Biochemist: The target is a flavodoxin family protein from Erysipelotrichaceae: MKYAVLFDSRTGNTAQIADEIRGTLTQERCVGFGLQPLTQPADVVFLGSWCDRGGFSEAMKKIIADIHHQKVALFATCGYGMERAYFQRIEAKLREQAGDNEVVACFVCQGKMPITVRRRYEELLKDEKMKDAARSMIANFDHALSHPDETDLKQAEAFALRVAAAVDPI

The starting nanobody, numbered sequentially along its chain, is: EVQLVESGGGQVETGGSLRLSCQASGSTSRIKTAAWFRQRPGKEREFVATIRYSGDRTTYGSSVKGRFTISRDNAKSTVYLQMNSLKPEDTAVYYCYAQTKSKNSWGQGTQVTVSS

Structure prediction before any mutation:
Amino acid sequence: MKYAVLFDSRTGNTAQIADEIRGTLTQERCVGFGLQPLTQPADVVFLGSWCDRGGFSEAMKKIIADIHHQKVALFATCGYGMERAYFQRIEAKLREQAGDNEVVACFVCQGKMPITVRRRYEELLKDEKMKDAARSMIANFDHALSHPDETDLKQAEAFALRVAAAVDPI
Amino acid sequence: EVQLVESGGGQVETGGSLRLSCQASGSTSRIKTAAWFRQRPGKEREFVATIRYSGDRTTYGSSVKGRFTISRDNAKSTVYLQMNSLKPEDTAVYYCYAQTKSKNSWGQGTQVTVSS
């Protein structure tokens, strides 16, 4: 199986998942890796980014716009991760953004955020109207600090193997 | 090249146990990852378990976690799947899978049947 892992990563979360995918699969069969156009034929293309307003980043959307009638596997890392239903909404949005491509599988996990985000939430604690929302945002931030964790990496491995099984004939 | 041969399949009652074996031959020192997949009647192949040889890291599908254990014996070039607390929905053909740096390989499969 020839594959590419095309991804947009701002803080390293998505790159960590992309590295796990390539580390799981036959590395010599990887025909592209990073934020770049698809330049060689592939049996499947992994497409990933950080979550931008619940979907792919603008840079990743530009890459996807030039990919058509291709088997694809979608992945994303998101700062918010306290609700299972949120990940389901992200997956639905990613599938919508895949256009005329055949989506084989989708994977979403939480990723850590920069400390400046927590400091901004801490300032919101001073506002009585925002106090409860700020506490919730801080709780999510603190939960995200360990992500992507070992469980997320194991799930990324399982995701890559499910894609391989769906694309490679027996 | 790596060739894989599964064994240890058969019929067992609900709640029973089976141990599947996958014997690898050929360039077995090049294997970096082994896995088990299964295909239930009328369903697509699904992931069951994997073991990465670097550090023996294991990962399980959600429907088998806590009941199945993947392991390997490097001296025998063999990968195992210990299946406990078997259910009728575990009835499937079980396939061994292996990856090297350059190739992936499948076994021919072994039938597991779990009766009520």

Structural biologist: All structures and binding effects here are computed, not measured.

Biochemist: Is the mutant with binder substitutions Thr33 to Asn, Arg52 to Leu and Tyr97 to Trp going to bind worse?

Structural biologist: Yes, it is predicted to bind far worse than the start. In CDR2, Arg52 originally forms salt bridges with target Glu20 and Glu157 and a hydrogen bond with Thr24, while binder Thr33 and Tyr97 only graze the target. Leucine cannot make those bonds, but the mutant has no reliable pose, and no single substitution can take the blame.

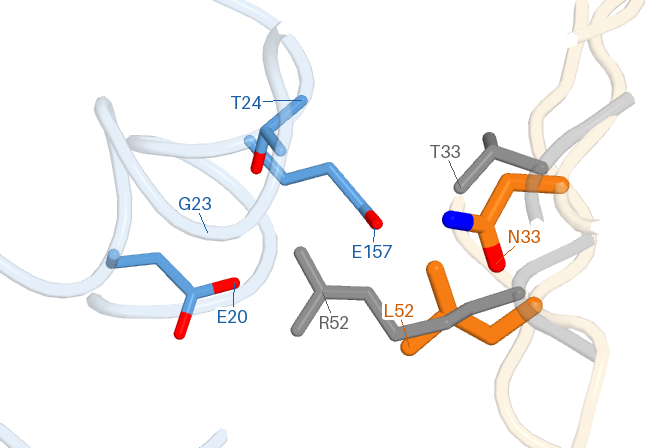
Arg52 to Leu and Thr33 to Asn overlaid on the earlier pose, with old side chains gray, new ones orange, and target Glu20, Gly23, Thr24 and Glu157 blue. Each close-up shows one of several predicted models, with close polar atoms joined by dashes; only those that persist from model to model count as bonds in the text.

Biochemist: Is Asn104 to Ala, in CDR3, likely to hurt the interaction?

Structural biologist: No, it is predicted to help greatly, making this the best design so far. Asn104 hydrogen-bonds to target Asp168, which alanine only brushes. Elsewhere, binder Arg30 gains a salt bridge to target Glu28, Phe47 meets target Arg162, and Gln99 bonds to the backbone of target Thr26. The smaller side chain may let the binder settle better.

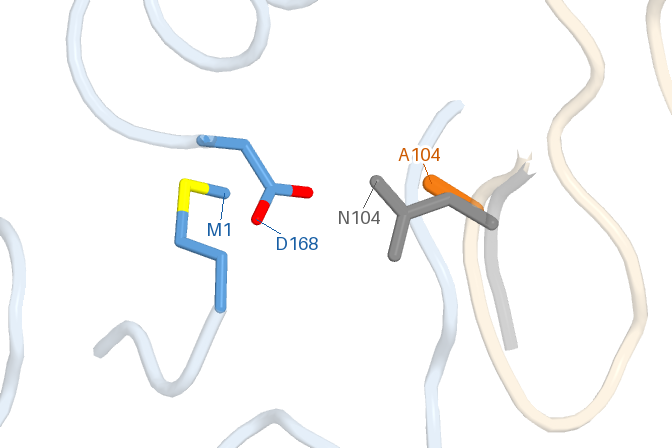
Asn104 to Ala, with target Met1 and Asp168.

Biochemist: Is binding preserved, improved or reduced following Tyr97 to Leu?

Structural biologist: Sharply reduced, in the prediction. This CDR3 tyrosine rests against target Leu161, and with leucine the binder cannot be placed reliably. Hydrophobicity alone seems insufficient here.

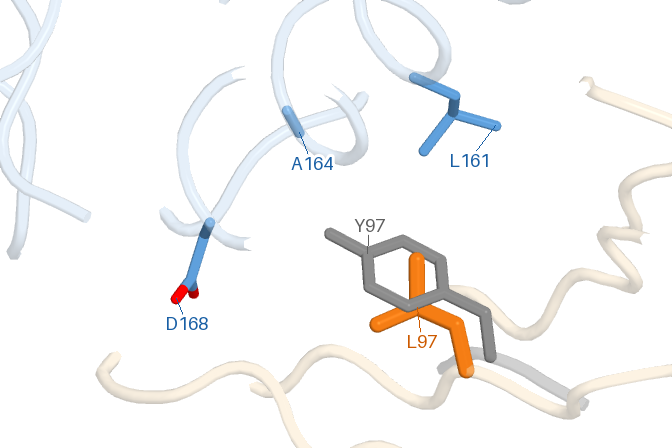
Tyr97 to Leu, with target Leu161, Ala164 and Asp168.

Biochemist: Would you classify Gln99 to Ile as affinity-enhancing, affinity-reducing or neutral?

Structural biologist: Affinity-enhancing, as modelled, so it joins Ala104 in the best design so far. This CDR3 position gives up hydrogen bonding to target Thr26 but stays against Leu25, plausibly a better partner for a nonpolar side chain. Binder Tyr97 gains contact with target Ala164, and Lys101 pairs backbones with target Gln27, although the binder's Arg30 salt bridge and Thr100 backbone bond disappear.

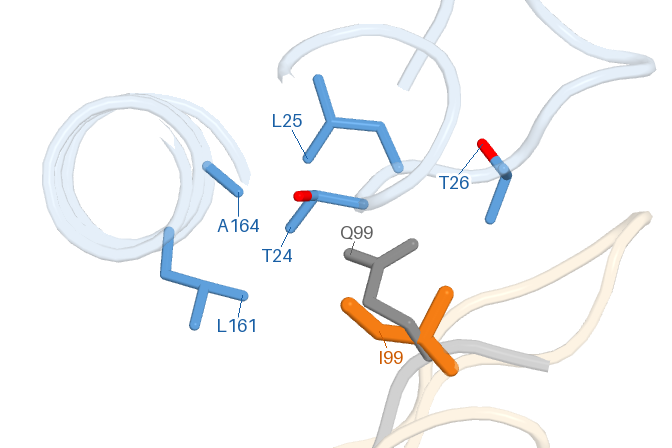
Gln99 to Ile, with target Thr24, Leu25, Thr26, Leu161 and Ala164.

Biochemist: Is the Arg52 to Glu mutant going to bind worse?

Structural biologist: Yes, predicted binding is worse than for the best design so far. The salt bridges to target Glu20 and Glu157 give way to a negative charge near Glu157, which probably repels it. Binder Ile99 also loses contact with target Leu25.

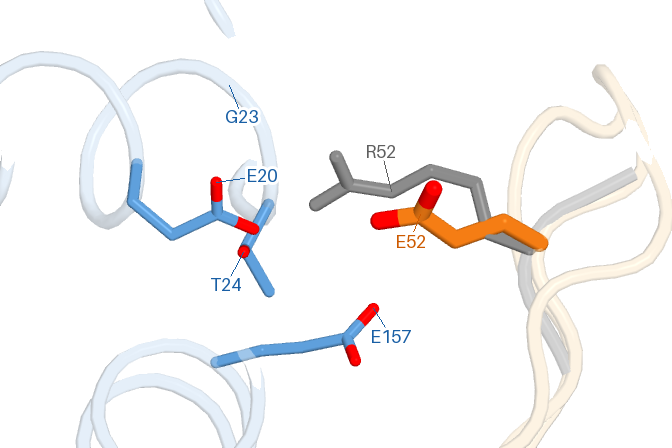
Arg52 to Glu, with target Glu20, Gly23, Thr24 and Glu157.

Biochemist: Is Arg52 to Leu on its own likely to hurt?

Structural biologist: Yes, the expected loss is large. Leucine lies against target Glu157 but cannot pair with its charge. New contacts, including a salt bridge from binder Arg57 to target Glu150, apparently fail to offset the missing bonds and the packing lost by binder Phe37, Thr50 and Thr59.

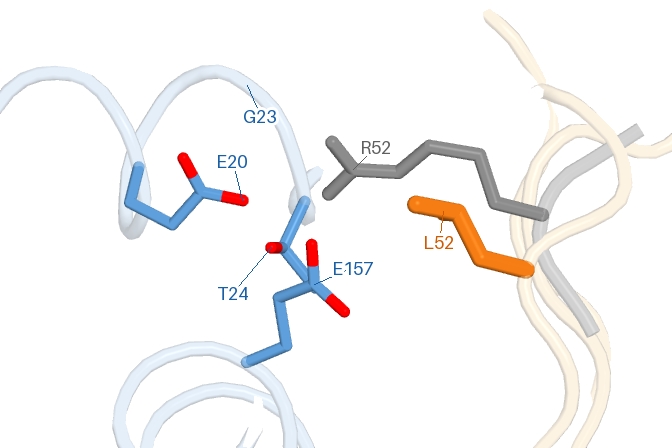
Arg52 to Leu, with target Glu20, Gly23, Thr24 and Glu157.

Biochemist: Does Thr58 to Lys, in CDR2, preserve, improve or reduce binding?

Structural biologist: Predicted binding is roughly preserved, and the substitution is not kept. Thr58 hydrogen-bonds through its backbone to target Lys154, whereas lysine only skims that residue, suggesting the bond contributes little.

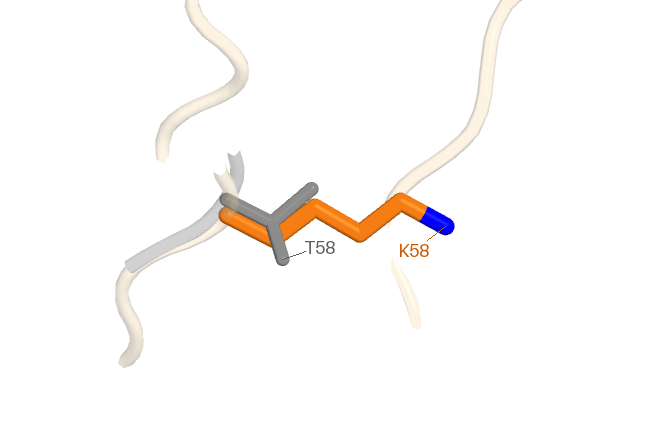
Thr58 to Lys, with no target residue close enough to show.

Biochemist: How would you classify the effect of Arg57 to Ile on affinity?

Structural biologist: Strongly affinity-reducing, by prediction. This CDR2 arginine also forms salt bridges with target Glu20 and Glu157, and lies along Lys154. Isoleucine retains only a glancing contact with that lysine. The acidic patch appears to need both arginines.

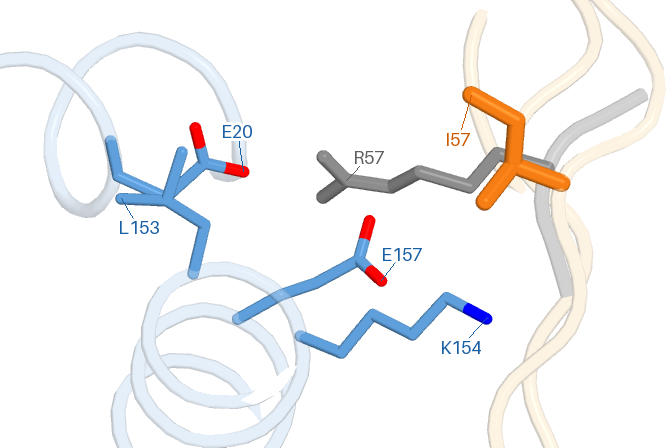
Arg57 to Ile, with target Glu20, Leu153, Lys154 and Glu157.

Biochemist: Will the Thr50 to Leu mutant bind worse?

Structural biologist: Yes, far worse in the model. Thr50, in CDR2, sits against target Glu157 and Leu161. Leucine reaches target Ala158 as well, but binder Thr59 loses its hydrogen bond to target Glu157, and Tyr97 leaves target Ala164. The extra bulk may disturb the fit against the helix.

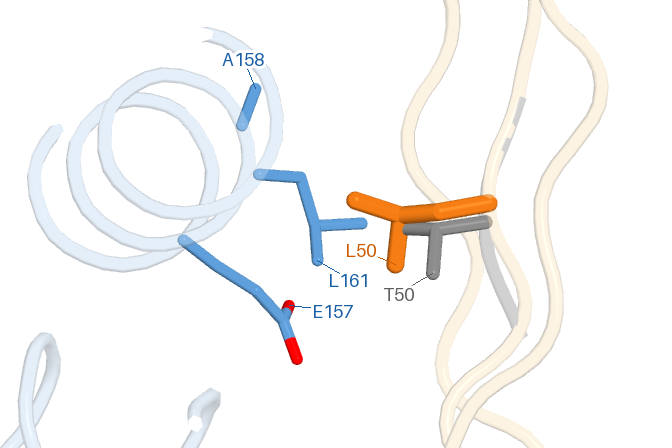
Thr50 to Leu, with target Glu157, Ala158 and Leu161.

Biochemist: Is combining Arg57 to Ile, Tyr97 to Ser and Ile99 to Ser likely to hurt?

Structural biologist: Yes, it is predicted to hurt badly, and no dependable pose emerges. It removes the binder's Arg57 charge, the tyrosine that contacts target Leu161, Ala164 and Asp168, and the isoleucine beside target Leu25. Arg57 to Ile is very damaging alone, so the serines' share is unclear.

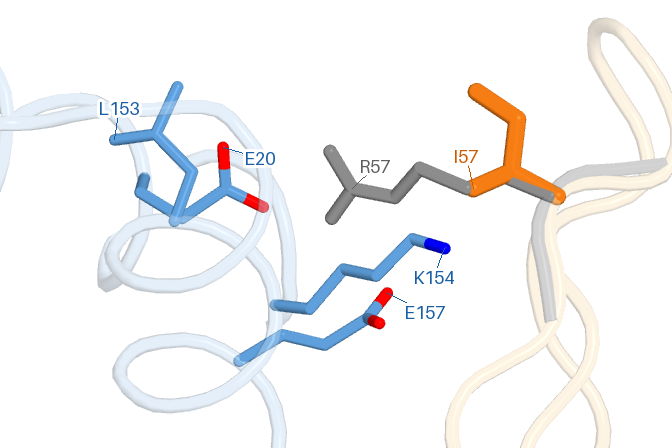
Arg57 to Ile overlaid on the earlier pose, with target Glu20, Leu153, Lys154 and Glu157.

Biochemist: Is binding preserved, improved or reduced after Lys32 to Asn, in CDR1?

Structural biologist: About preserved, as computed, and lysine stays. It hydrogen-bonds to the backbone of target Gly23 and Leu25, while asparagine makes no consistent contact. Perhaps water replaces those bonds at little cost.

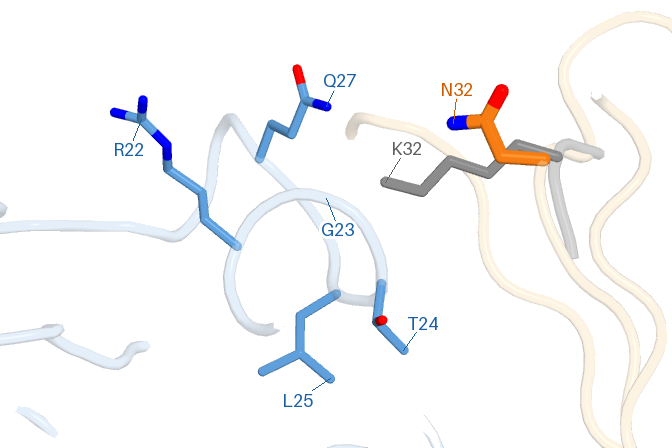
Lys32 to Asn, with target Arg22, Gly23, Thr24, Leu25 and Gln27.

Biochemist: Is Arg52 to Tyr affinity-enhancing, affinity-reducing or neutral?

Structural biologist: Affinity-reducing, by a wide predicted margin. Tyrosine bonds to the backbone of target Gly23 and leans on Glu157, but its neutral ring cannot replace the salt bridges. Binder Thr50 and Thr59 also lose their contacts with target Glu157.

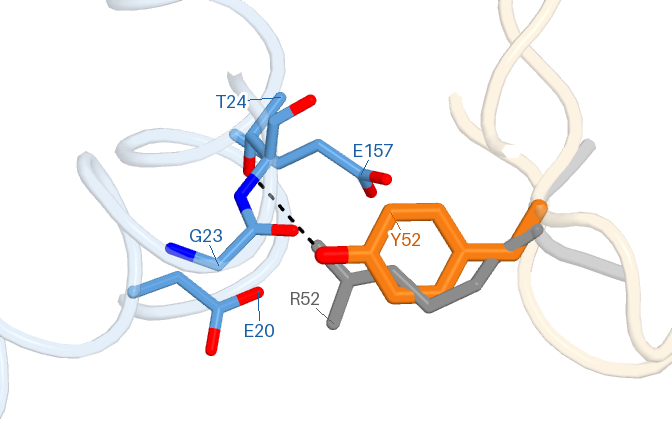
Arg52 to Tyr, with target Glu20, Gly23, Thr24 and Glu157.

Biochemist: Is the mutant with Ala34 to Val, Asp56 to Gly and Lys101 to Arg going to bind worse?

Structural biologist: No, it is predicted to bind better and becomes the best design so far. In CDR3, Arg101 keeps lysine's backbone pairing with target Gln27 and Glu28, adding packing on the former and a salt bridge with the latter, though binder Tyr97 loses target Leu161. Positions 34 in CDR1 and 56 in CDR2 make no stable target contact before or after. The salt bridge is a plausible explanation, but no mutant isolates it.

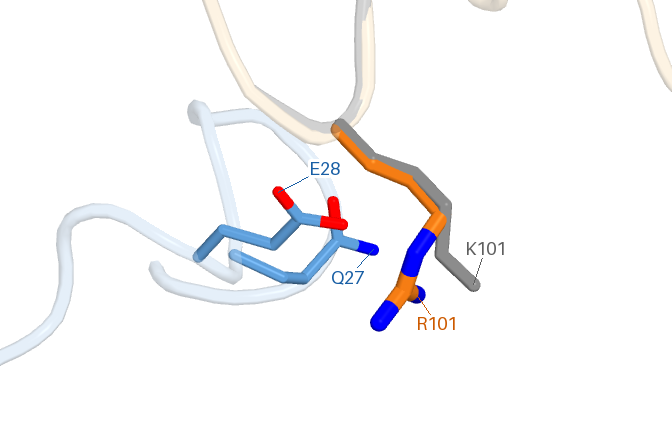
Lys101 to Arg, with target Gln27 and Glu28.

Biochemist: Would Thr59 to Arg, in CDR2, hurt the interaction?

Structural biologist: Yes, severely, according to the prediction. Arginine still touches target Lys154 and reaches Gln155, but threonine's hydrogen bond to target Glu157 is gone. Binder Phe47, Thr50 and Arg101 lose some packing too, suggesting the long side chain fits poorly.

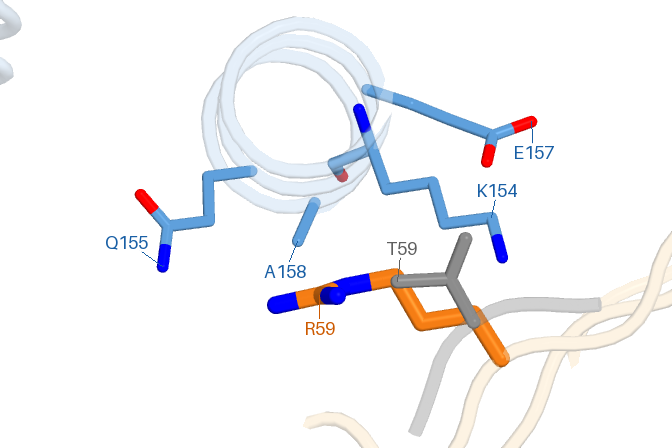
Thr59 to Arg, with target Lys154, Gln155, Glu157 and Ala158.

Biochemist: On this updated design, does Arg52 to Tyr preserve, improve or reduce binding?

Structural biologist: It reduces predicted binding again. A hydrogen bond to the backbone of target Gly23 seems a poor trade for arginine's bonds to target Glu20, Thr24 and Glu157.

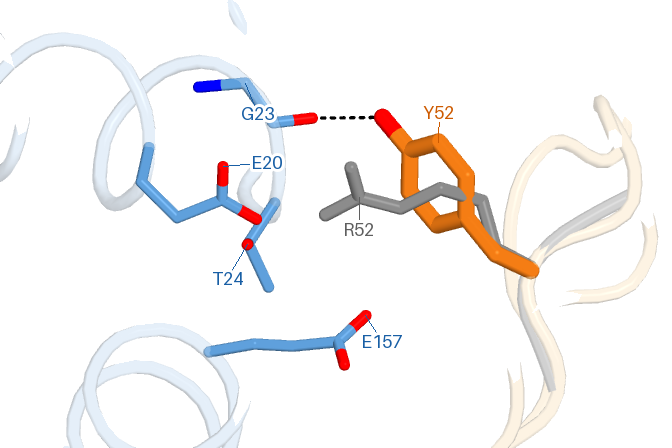
Arg52 to Tyr, beside target Glu20, Gly23, Thr24 and Glu157.

Biochemist: Which design is best overall?

Structural biologist: The one carrying Ala34 to Val, Asp56 to Gly, Gln99 to Ile, Lys101 to Arg and Asn104 to Ala. It has a confidently modelled interface and is predicted to bind far better than the start: EVQLVESGGGQVETGGSLRLSCQASGSTSRIKTVAWFRQRPGKEREFVATIRYSGGRTTYGSSVKGRFTISRDNAKSTVYLQMNSLKPEDTAVYYCYAITRSKASWGQGTQVTVSS

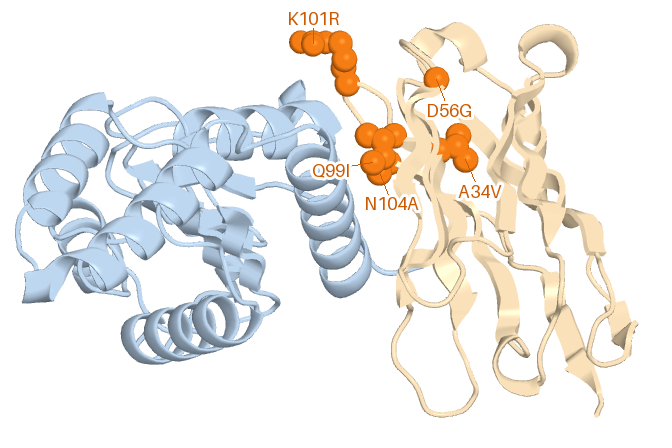
The final complex, with the target pale blue, the binder pale orange and the substituted side chains as orange spheres.

Biochemist: What does this target want from a binder?

Structural biologist: The predictions favor arginines at binder positions 52 and 57, facing target Glu20 and Glu157, with compact threonines at 50 and 59. The binder's framework aromatics Phe37, Phe47, Tyr95 and Trp106 cover target Leu161, Ala165 and Ile170, though no substitution tests them. In CDR3, the predictions favor tyrosine at 97, nonpolar isoleucine at 99, small alanine at 104 and, less certainly, arginine at 101 beside target Glu28. Binder positions 32 and 58 appear more tolerant. The changes to avoid are removing either CDR2 arginine's charge, adding bulk at 50 or 59, and trading the ring at 97 for leucine.